# Minibinder design against Plasmodium falciparum myosin A tail domain interacting protein

Target sequence: SMESVADIQQLEEKVDESDVRIYFNEKSSGGKISIDNASYNARKLGLAPSSIDEKKIKELYGDNLTYEQYLEYLSICVHDKDNVEELIKMFAHFDNNCTGYLTKSQMKNILTTWGDALTDQEAIDALNAFSSEDNIDYKLFCEDILQ

Starting binder: SEEGEARARRLRAAVESGDLKLDPAVVDRRVRRLLGEDDDDDDDDDEADRFDALGNMLARHADRLLFELRERFRAEHGRPPTKEELYALWAAAR

Computed backbone of the complex, before any changes:
Amino acid sequence: SMESVADIQQLEEKVDESDVRIYFNEKSSGGKISIDNASYNARKLGLAPSSIDEKKIKELYGDNLTYEQYLEYLSICVHDKDNVEELIKMFAHFDNNCTGYLTKSQMKNILTTWGDALTDQEAIDALNAFSSEDNIDYKLFCEDILQ
Amino acid sequence: SEEGEARARRLRAAVESGDLKLDPAVVDRRVRRLLGEDDDDDDDDDEADRFDALGNMLARHADRLLFELRERFRAEHGRPPTKEELYALWAAAR
């Protein structure tokens, strides 16, 4: 038996199933969808795919996915354990005086160091778009990004 | 790799300048991982691995947010936004 059935049920709780099929039909060719188009659809559905997600599905099924494989990919992209409070705690780790703020320099260093990191310019642009002030309310920043 | 070396240099500089306060042992372990020099056994409580997972979470949601703003602009204007327009949309949405 396959765990994908339970994963597909979790997907149905997050997204409109009719949109899932409609978007597949719009982008499929020969009954299959490319990973790039599957990721485009995932974002249209409000999900958050990553390059790691794309690698996982590519290793399993190659560059083109059947409808069932596409459902499995979308289920991976749900990331239902994502938690803004854990992200806030990461930034809070560096807020030594517990002020609720970090400077743009501190924020840039965090954003460019860990995980699938932003480039320096992407981090600068995002922080400047978020606020004109040097001190950044990182709780609001995290809430803004995740919502 | 070149990316790993650049990230290691930025991490060390941020720690030396006082921008980021981290345990020296955590910094040294992260630097070795970024440089590919040593891969100890799976340490479930490695703070650096947790930060990587959280950085991954942030990056994928930032990509989704920017995608949503780009698609909204395209629907309204019939063309993609410039970078400046995109970030102005983010600022205005708040």
């Amino acid at each position: 038996s396959m765990e994908s059935v339970a994963d597909i049920q979790q997907l149905e709780e997050k997204v409109d199933e009719s949109d899932v099929r409609i978007y597949f039909n719009e982008k499929s060719s020969g009954g299959k969808i490319s990973i790039d188009n599957a990721s485009y659809n995932a974002r249209k559905l409000g999900l958050a795919p990553s390059s790691i997600d794309e690698k996982k599905i590519k290793e399993l099924y190659g560059d083109n996915l059947t409808y069932e494989q596409y459902l499995e990919y979308l289920s991976i992209c749900v990331h239902d354990k994502d938690n803004v409070e854990e992200l806030i705690k990461m930034f809070a780790h560096f807020d030594n005086n517990c002020t609720g703020y970090l400077t743009k320099s501190q924020m840039k260093n965090i954003l460019t160091t860990w995980g699938d990191a932003l480039t320096d310019q992407e981090a600068i642009d995002a922080l400047n778009a978020f606020s004109s002030e040097d001190n950044i309310d990182y709780k609001l920043f995290c809430e803004d990004i995740l919502q | 790799s070149e990316e790993g070396e650049a990230r290691a240099r930025r991490l060390r500089a941020a720690v030396e300048s006082g921008d980021l306060k981290l345990d020296p042992a955590v910094v040294d372990r992260r630097v070795r991982r970024l440089l590919g020099e040593d891969d100890d056994d799976d340490d479930d409580d490695d703070e650096a691995d947790r930060f990587d997972a959280l950085g991954n979470m942030l990056a994928r949601h930032a990509d989704r947010l920017l995608f949503e703003l780009r698609e909204r602009f395209r629907a309204e204007h019939g063309r993609p936004p410039t970078k400046e327009e995109l970030y102005a949309l983010w600022a205005a949405a708040r």

All structures here are modeled, and every effect on binding is a prediction drawn from them.

## Helix 4 near the target's Asp125

The first mutant, Y87D, replaces a binder tyrosine that lies against the target's Asp125, Ala126 and Ala129. It is predicted to bind worse than the starting design, which remains the baseline. Asp87 sits close to the target's Asp125, and the binder's Trp90 loses its hydrogen bond to Asp144. Repulsion between the two acids is a likely cause.

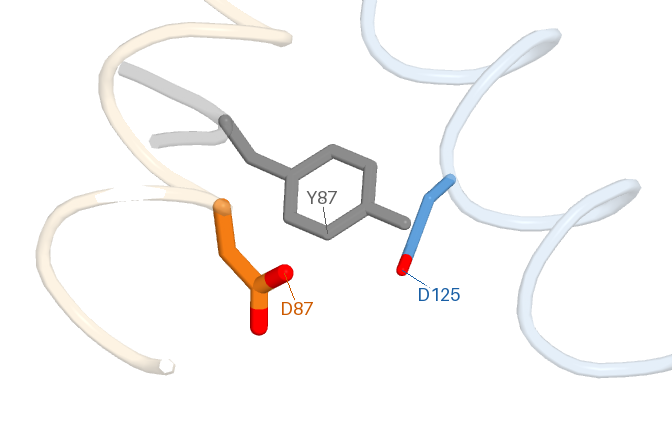
Y87D beside the target's Asp125, with the old binder laid onto the new pose, the old side chain gray, the new one orange and target residues blue. Only one of the repeated predictions is pictured each time, with dashes for its possible hydrogen bonds; the discussion ignores those that don't recur across predictions.

## Helix 3 and its flanking contacts

M57N replaces a helix 3 methionine that rests on the target's Asp82. The mutant is inferior by the score. Asn57 hydrogen-bonds to the target backbone at Asp80 and Asp82, but the binder's Arg60 loses its salt bridge to Asp82. The new bonds may not make up for that ion pair.

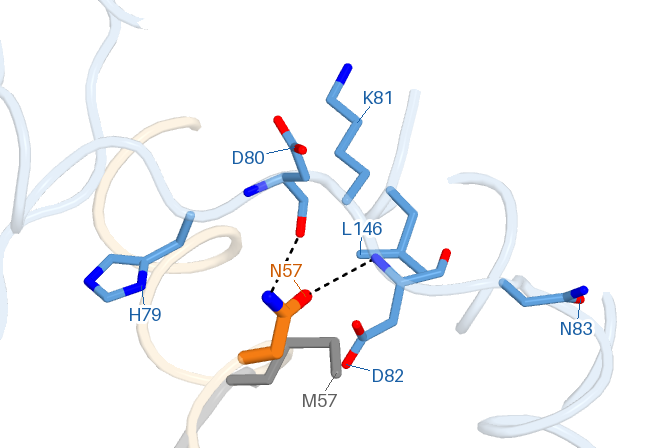
M57N with the target's Asp80, Asp82 and nearby residues.

R60M comes paired with D63N. The binder's Arg60 contacts the target's Ala48 and Ser50, hydrogen-bonds to His79 and pairs with Asp82, while binder Asp63 only grazes Arg43. The pair is predicted to bind worse. Met60 keeps the packing and adds Pro49 but forms neither polar bond, and Asn63 remains peripheral. Losing arginine's bonds is the likelier cause, though the replacements are not tested separately.

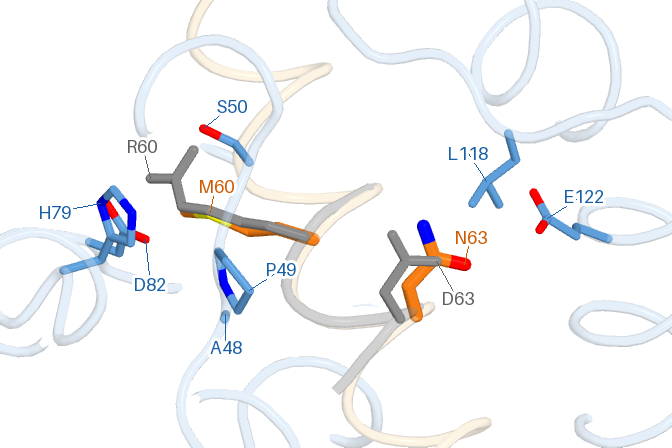
R60M and D63N with the target's Ala48, Ser50, His79, Asp82, Leu118 and Glu122.

K21L changes a binder loop residue touching the target's Asn96, and A91L changes a helix 4 residue just within reach of Ala129. By the score, this mutant is inferior. Leu21 still touches Asn96 and Leu91 only brushes Ala129 and Phe130, so the contacts offer no clear explanation.

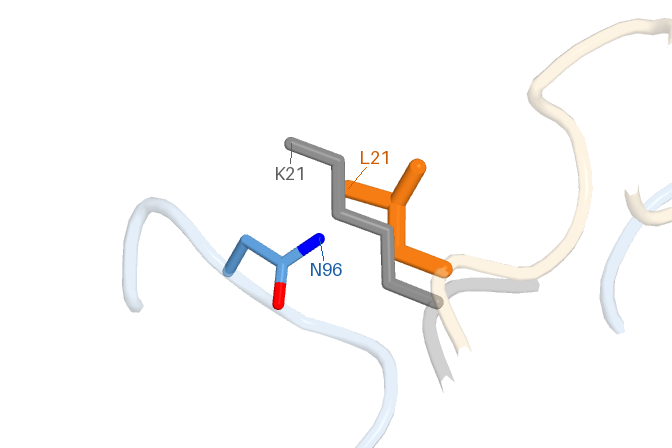
K21L next to the target's Asn96.

F51T and R60I alter two sites on helix 3: Phe51, nestled among the target's Met90, His93, Phe94 and Trp114, and Arg60, the partner of His79 and Asp82. Together they are predicted to bind far worse. Thr51 reaches only Met90 and Trp114, and Ile60 only Ala48 and Ser50. Reduced hydrophobic cover and the missing polar bonds could both contribute.

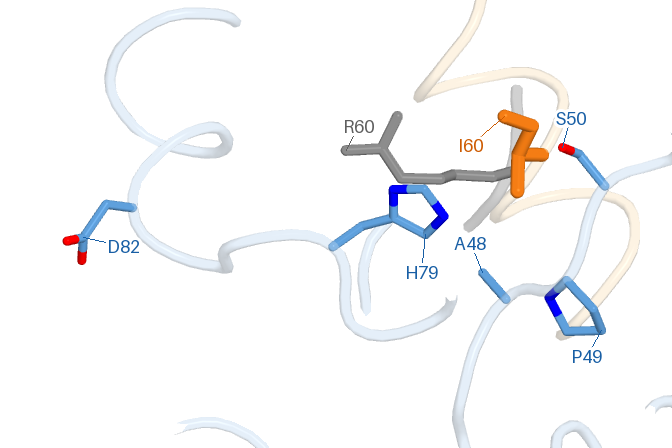
R60I with the target's Ala48, Pro49, Ser50, His79 and Asp82.

## The patch around the target's Met90 and Trp114

F51M alone replaces the binder's ring in that same cluster of Met90, His93, Phe94 and Trp114. Predicted binding is about the same, and the baseline keeps Phe51. Met51 touches all but His93, suggesting that the site accepts a sizeable nonpolar side chain without needing an aromatic one.

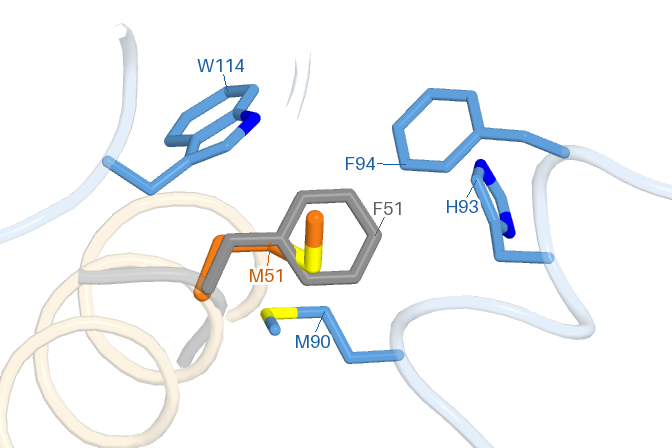
F51M among the target's Met90, His93, Phe94 and Trp114.

R50L removes a helix 3 arginine that forms a salt bridge with the target's Glu86. The mutant is level with the baseline by the score and is not kept. Leu50 makes no lasting target contact, so this ion pair apparently adds little, perhaps because water competes for it.

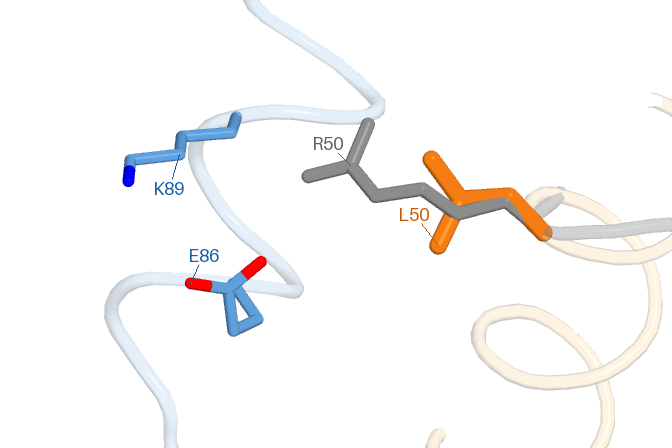
R50L near the target's Glu86 and Lys89.

On helix 2, R30L replaces an arginine leaning on the target's Trp114. It is predicted to bind about as well, and the baseline stands. Leu30 also leans on the tryptophan, a contact that evidently needs no positive charge.

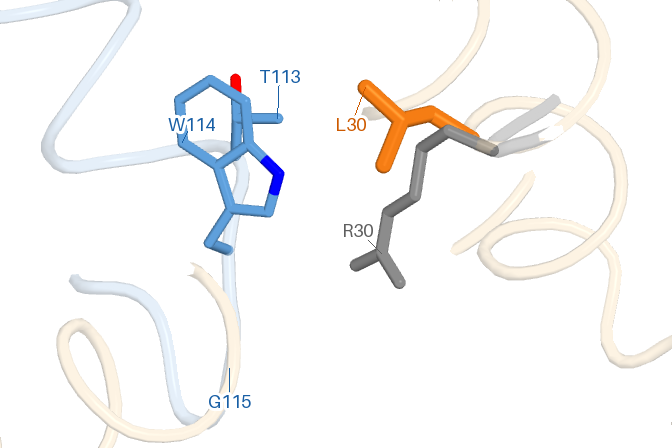
R30L with the target's Thr113, Trp114 and Gly115.

## Helix 1, its loop and other sites

R10F removes the binder's salt bridge partner for the target's Asp120, while R30Q again changes the arginine on Trp114. The result is inferior by the score. Phe10 contacts the target's Asn109 instead, Gln30 stays on Trp114 and bonds to the Thr113 backbone, and binder Asp19 loses hydrogen bonds to Ser105 and Gln106. The ring may disturb this edge, but glutamine's share is unknown.

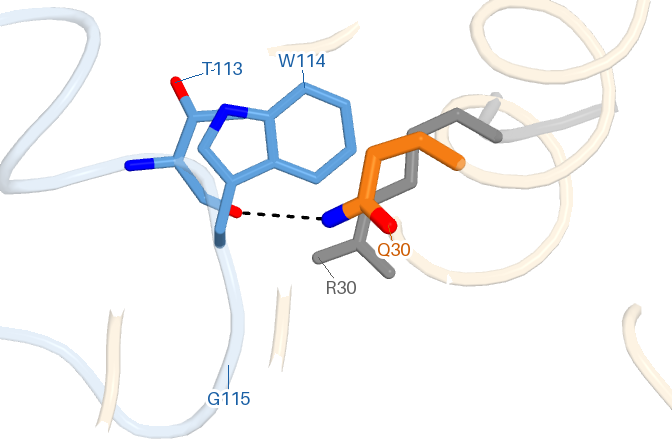
R30Q with the target's Thr113, Trp114 and Gly115.

L11H replaces a binder leucine on the target's Thr113, and D19K replaces the loop aspartate that hydrogen-bonds to Ser105, Gln106 and Asn109. Predicted binding hardly moves, so neither is adopted. His11 touches both Thr113 and Trp114, Lys19 just skims Asn109, and binder Arg10 loses its salt bridge to Asp120. These polar contacts seem dispensable, unless the histidine offsets their loss.

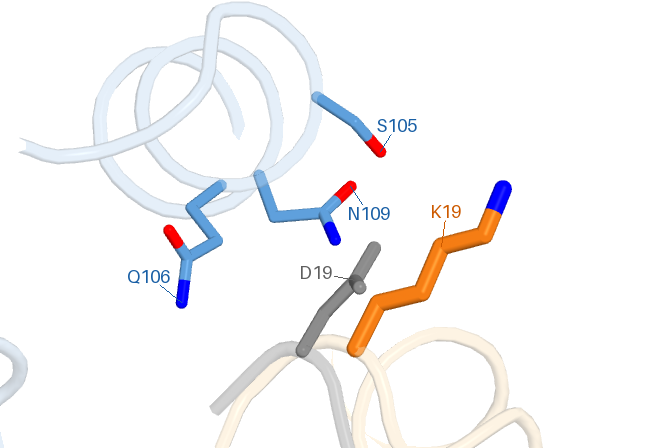
D19K beside the target's Ser105, Gln106 and Asn109.

R7T changes a helix 1 arginine bonded to the target backbone at Thr113 and Gly115, and R60E reverses the binder charge facing Asp82. This mutant is far inferior by the score. Thr7 scarcely reaches the target, while Glu60 abandons His79 and Asp82 for Ser50 and the Ser51 backbone. An acid probably suits this spot poorly, although Arg7's lost bonds may also matter.

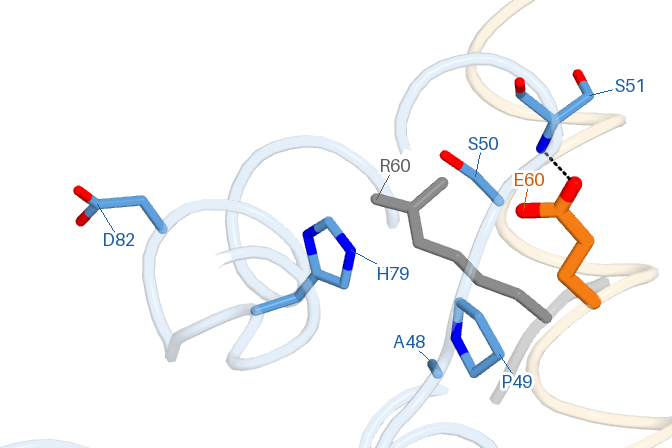
R60E with the target's Ser50, Ser51, His79 and Asp82.

A14V enlarges a binder residue touching the target's Asn109, and A91D charges one at the fringe of Ala129. The mutant is predicted to bind much like the baseline, which is retained. Both positions keep the same partners, suggesting little to gain there, and binder Trp90 loses its hydrogen bond to Asp144 without evident net cost.

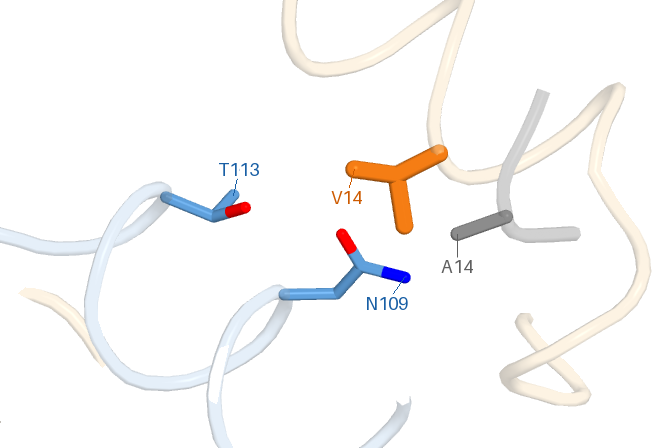
A14V near the target's Asn109 and Thr113.

## Helices 3 and 4 against the target's helical surface

F51L and Y87K replace two binder aromatics, one on the target's Met90, His93, Phe94 and Trp114, the other on Asp125, Ala126 and Ala129. The mutant is predicted to bind better and becomes the baseline, carrying both replacements forward. Leu51 contacts Met90 and Trp114, while Lys87 lies on Ala129 and hydrogen-bonds to Ser132. Lysine may suit the acidic surroundings that disfavor aspartate, though it forms no salt bridge and neither replacement can be credited alone.

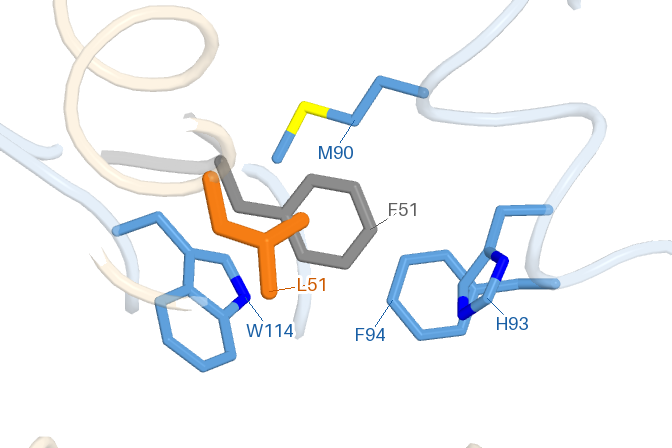
F51L among the target's Met90, His93, Phe94 and Trp114.

D52K replaces a binder aspartate bonded to the target's Gly115 backbone, and L58M replaces a leucine set among the target's Leu87, Met90, Phe91 and Leu111. Relative to the new baseline, the pair is predicted to bind far worse. Lys52 loses the hydrogen bond, while Met58 gives up Met90 and reaches Phe141 and Ile145. The lost bond or a poorer fit of the flexible methionine could be responsible.

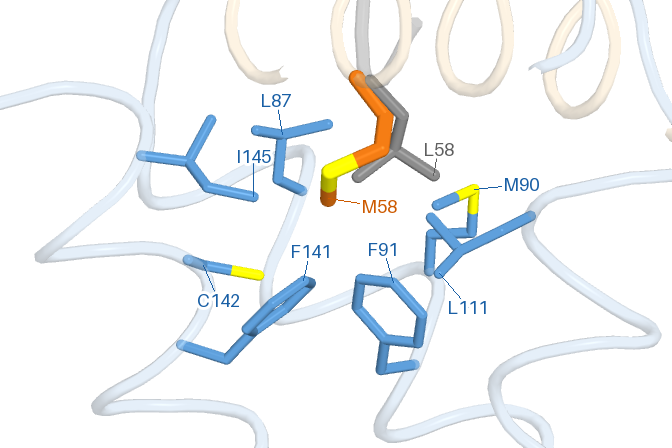
L58M among the target's Leu87, Met90, Phe91, Leu111, Phe141 and Ile145.

H61V changes a binder histidine that hydrogen-bonds to the target's Asp82 and touches Ile145 and Leu146. It comes with R70N, at an arginine paired with the target's Asp125. The score rates this mutant far inferior. Val61 keeps only the hydrophobic contacts, and Asn70 has no stable partner. Two target acids lose a bond at once, plausibly explaining the drop.

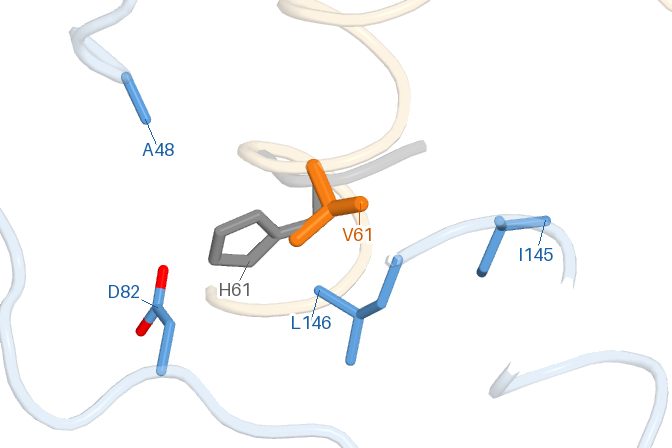
H61V with the target's Ala48, Asp82, Ile145 and Leu146.

A62V enlarges a helix 3 alanine that touches the target's Leu118. The mutant is superior by the score and becomes the baseline. Val62 keeps Leu118 and adds Phe141 and Ile145, so its two extra methyl groups probably fill spare room in a hydrophobic pocket.

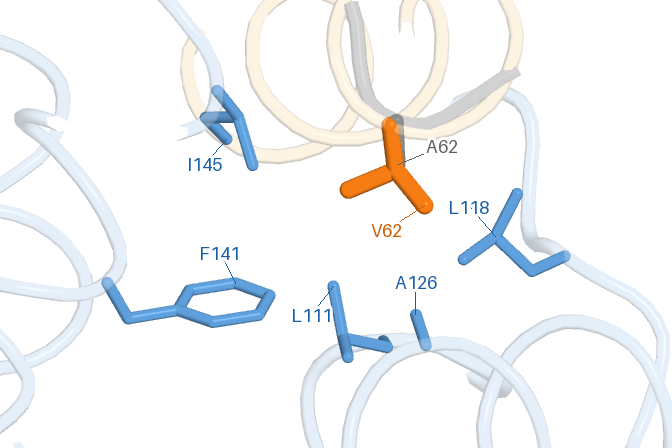
A62V among the target's Leu111, Leu118, Ala126, Phe141 and Ile145.

## What the target wants

The best design combines F51L, Y87K and A62V and is predicted to bind far better than the start, with a confidently modeled interface.

Final binder: SEEGEARARRLRAAVESGDLKLDPAVVDRRVRRLLGEDDDDDDDDDEADRLDALGNMLARHVDRLLFELRERFRAEHGRPPTKEELKALWAAAR

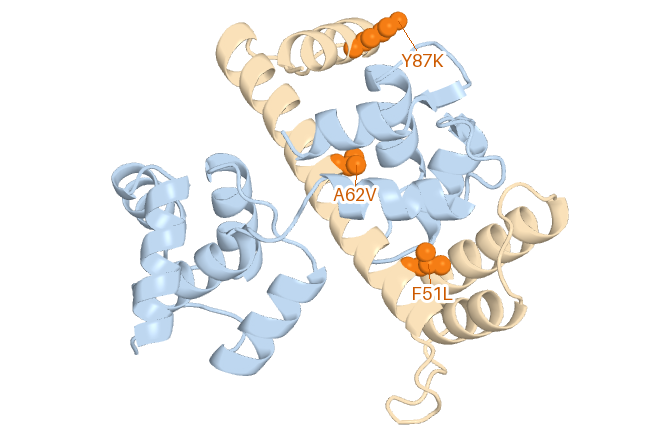
The final complex, with the target pale blue, the binder pale orange and the side chains changed by F51L, A62V and Y87K as orange spheres.

The predictions favor a nonpolar face along binder helix 3. Position 51 accepts leucine, methionine or phenylalanine against the target's Met90 and Trp114. Leu58 sits on the target's Leu87, Phe91 and Leu111, and valine beats alanine at position 62, the only gain traced to a single replacement. Binder Phe67 and Trp90 also pack broadly, though neither is varied.

Around this core, the predictions favor partners for the target's acids: binder Arg60 and His61 for Asp82, and Arg70 for Asp125, along with lysine at position 87. Met57 is worth keeping, as are Asp52 and Arg7 for their bonds to the target backbone. Except for Met57, the evidence for these comes from paired replacements. Binder positions 30 and 50 tolerate leucine, and positions 11, 14 and 19 also appear forgiving.

The modeled results argue against an acid at binder position 87 or 60, and against stripping the polar partners from the target's Asp82: every mutant that breaks a binder side chain's bond to it is predicted to bind worse.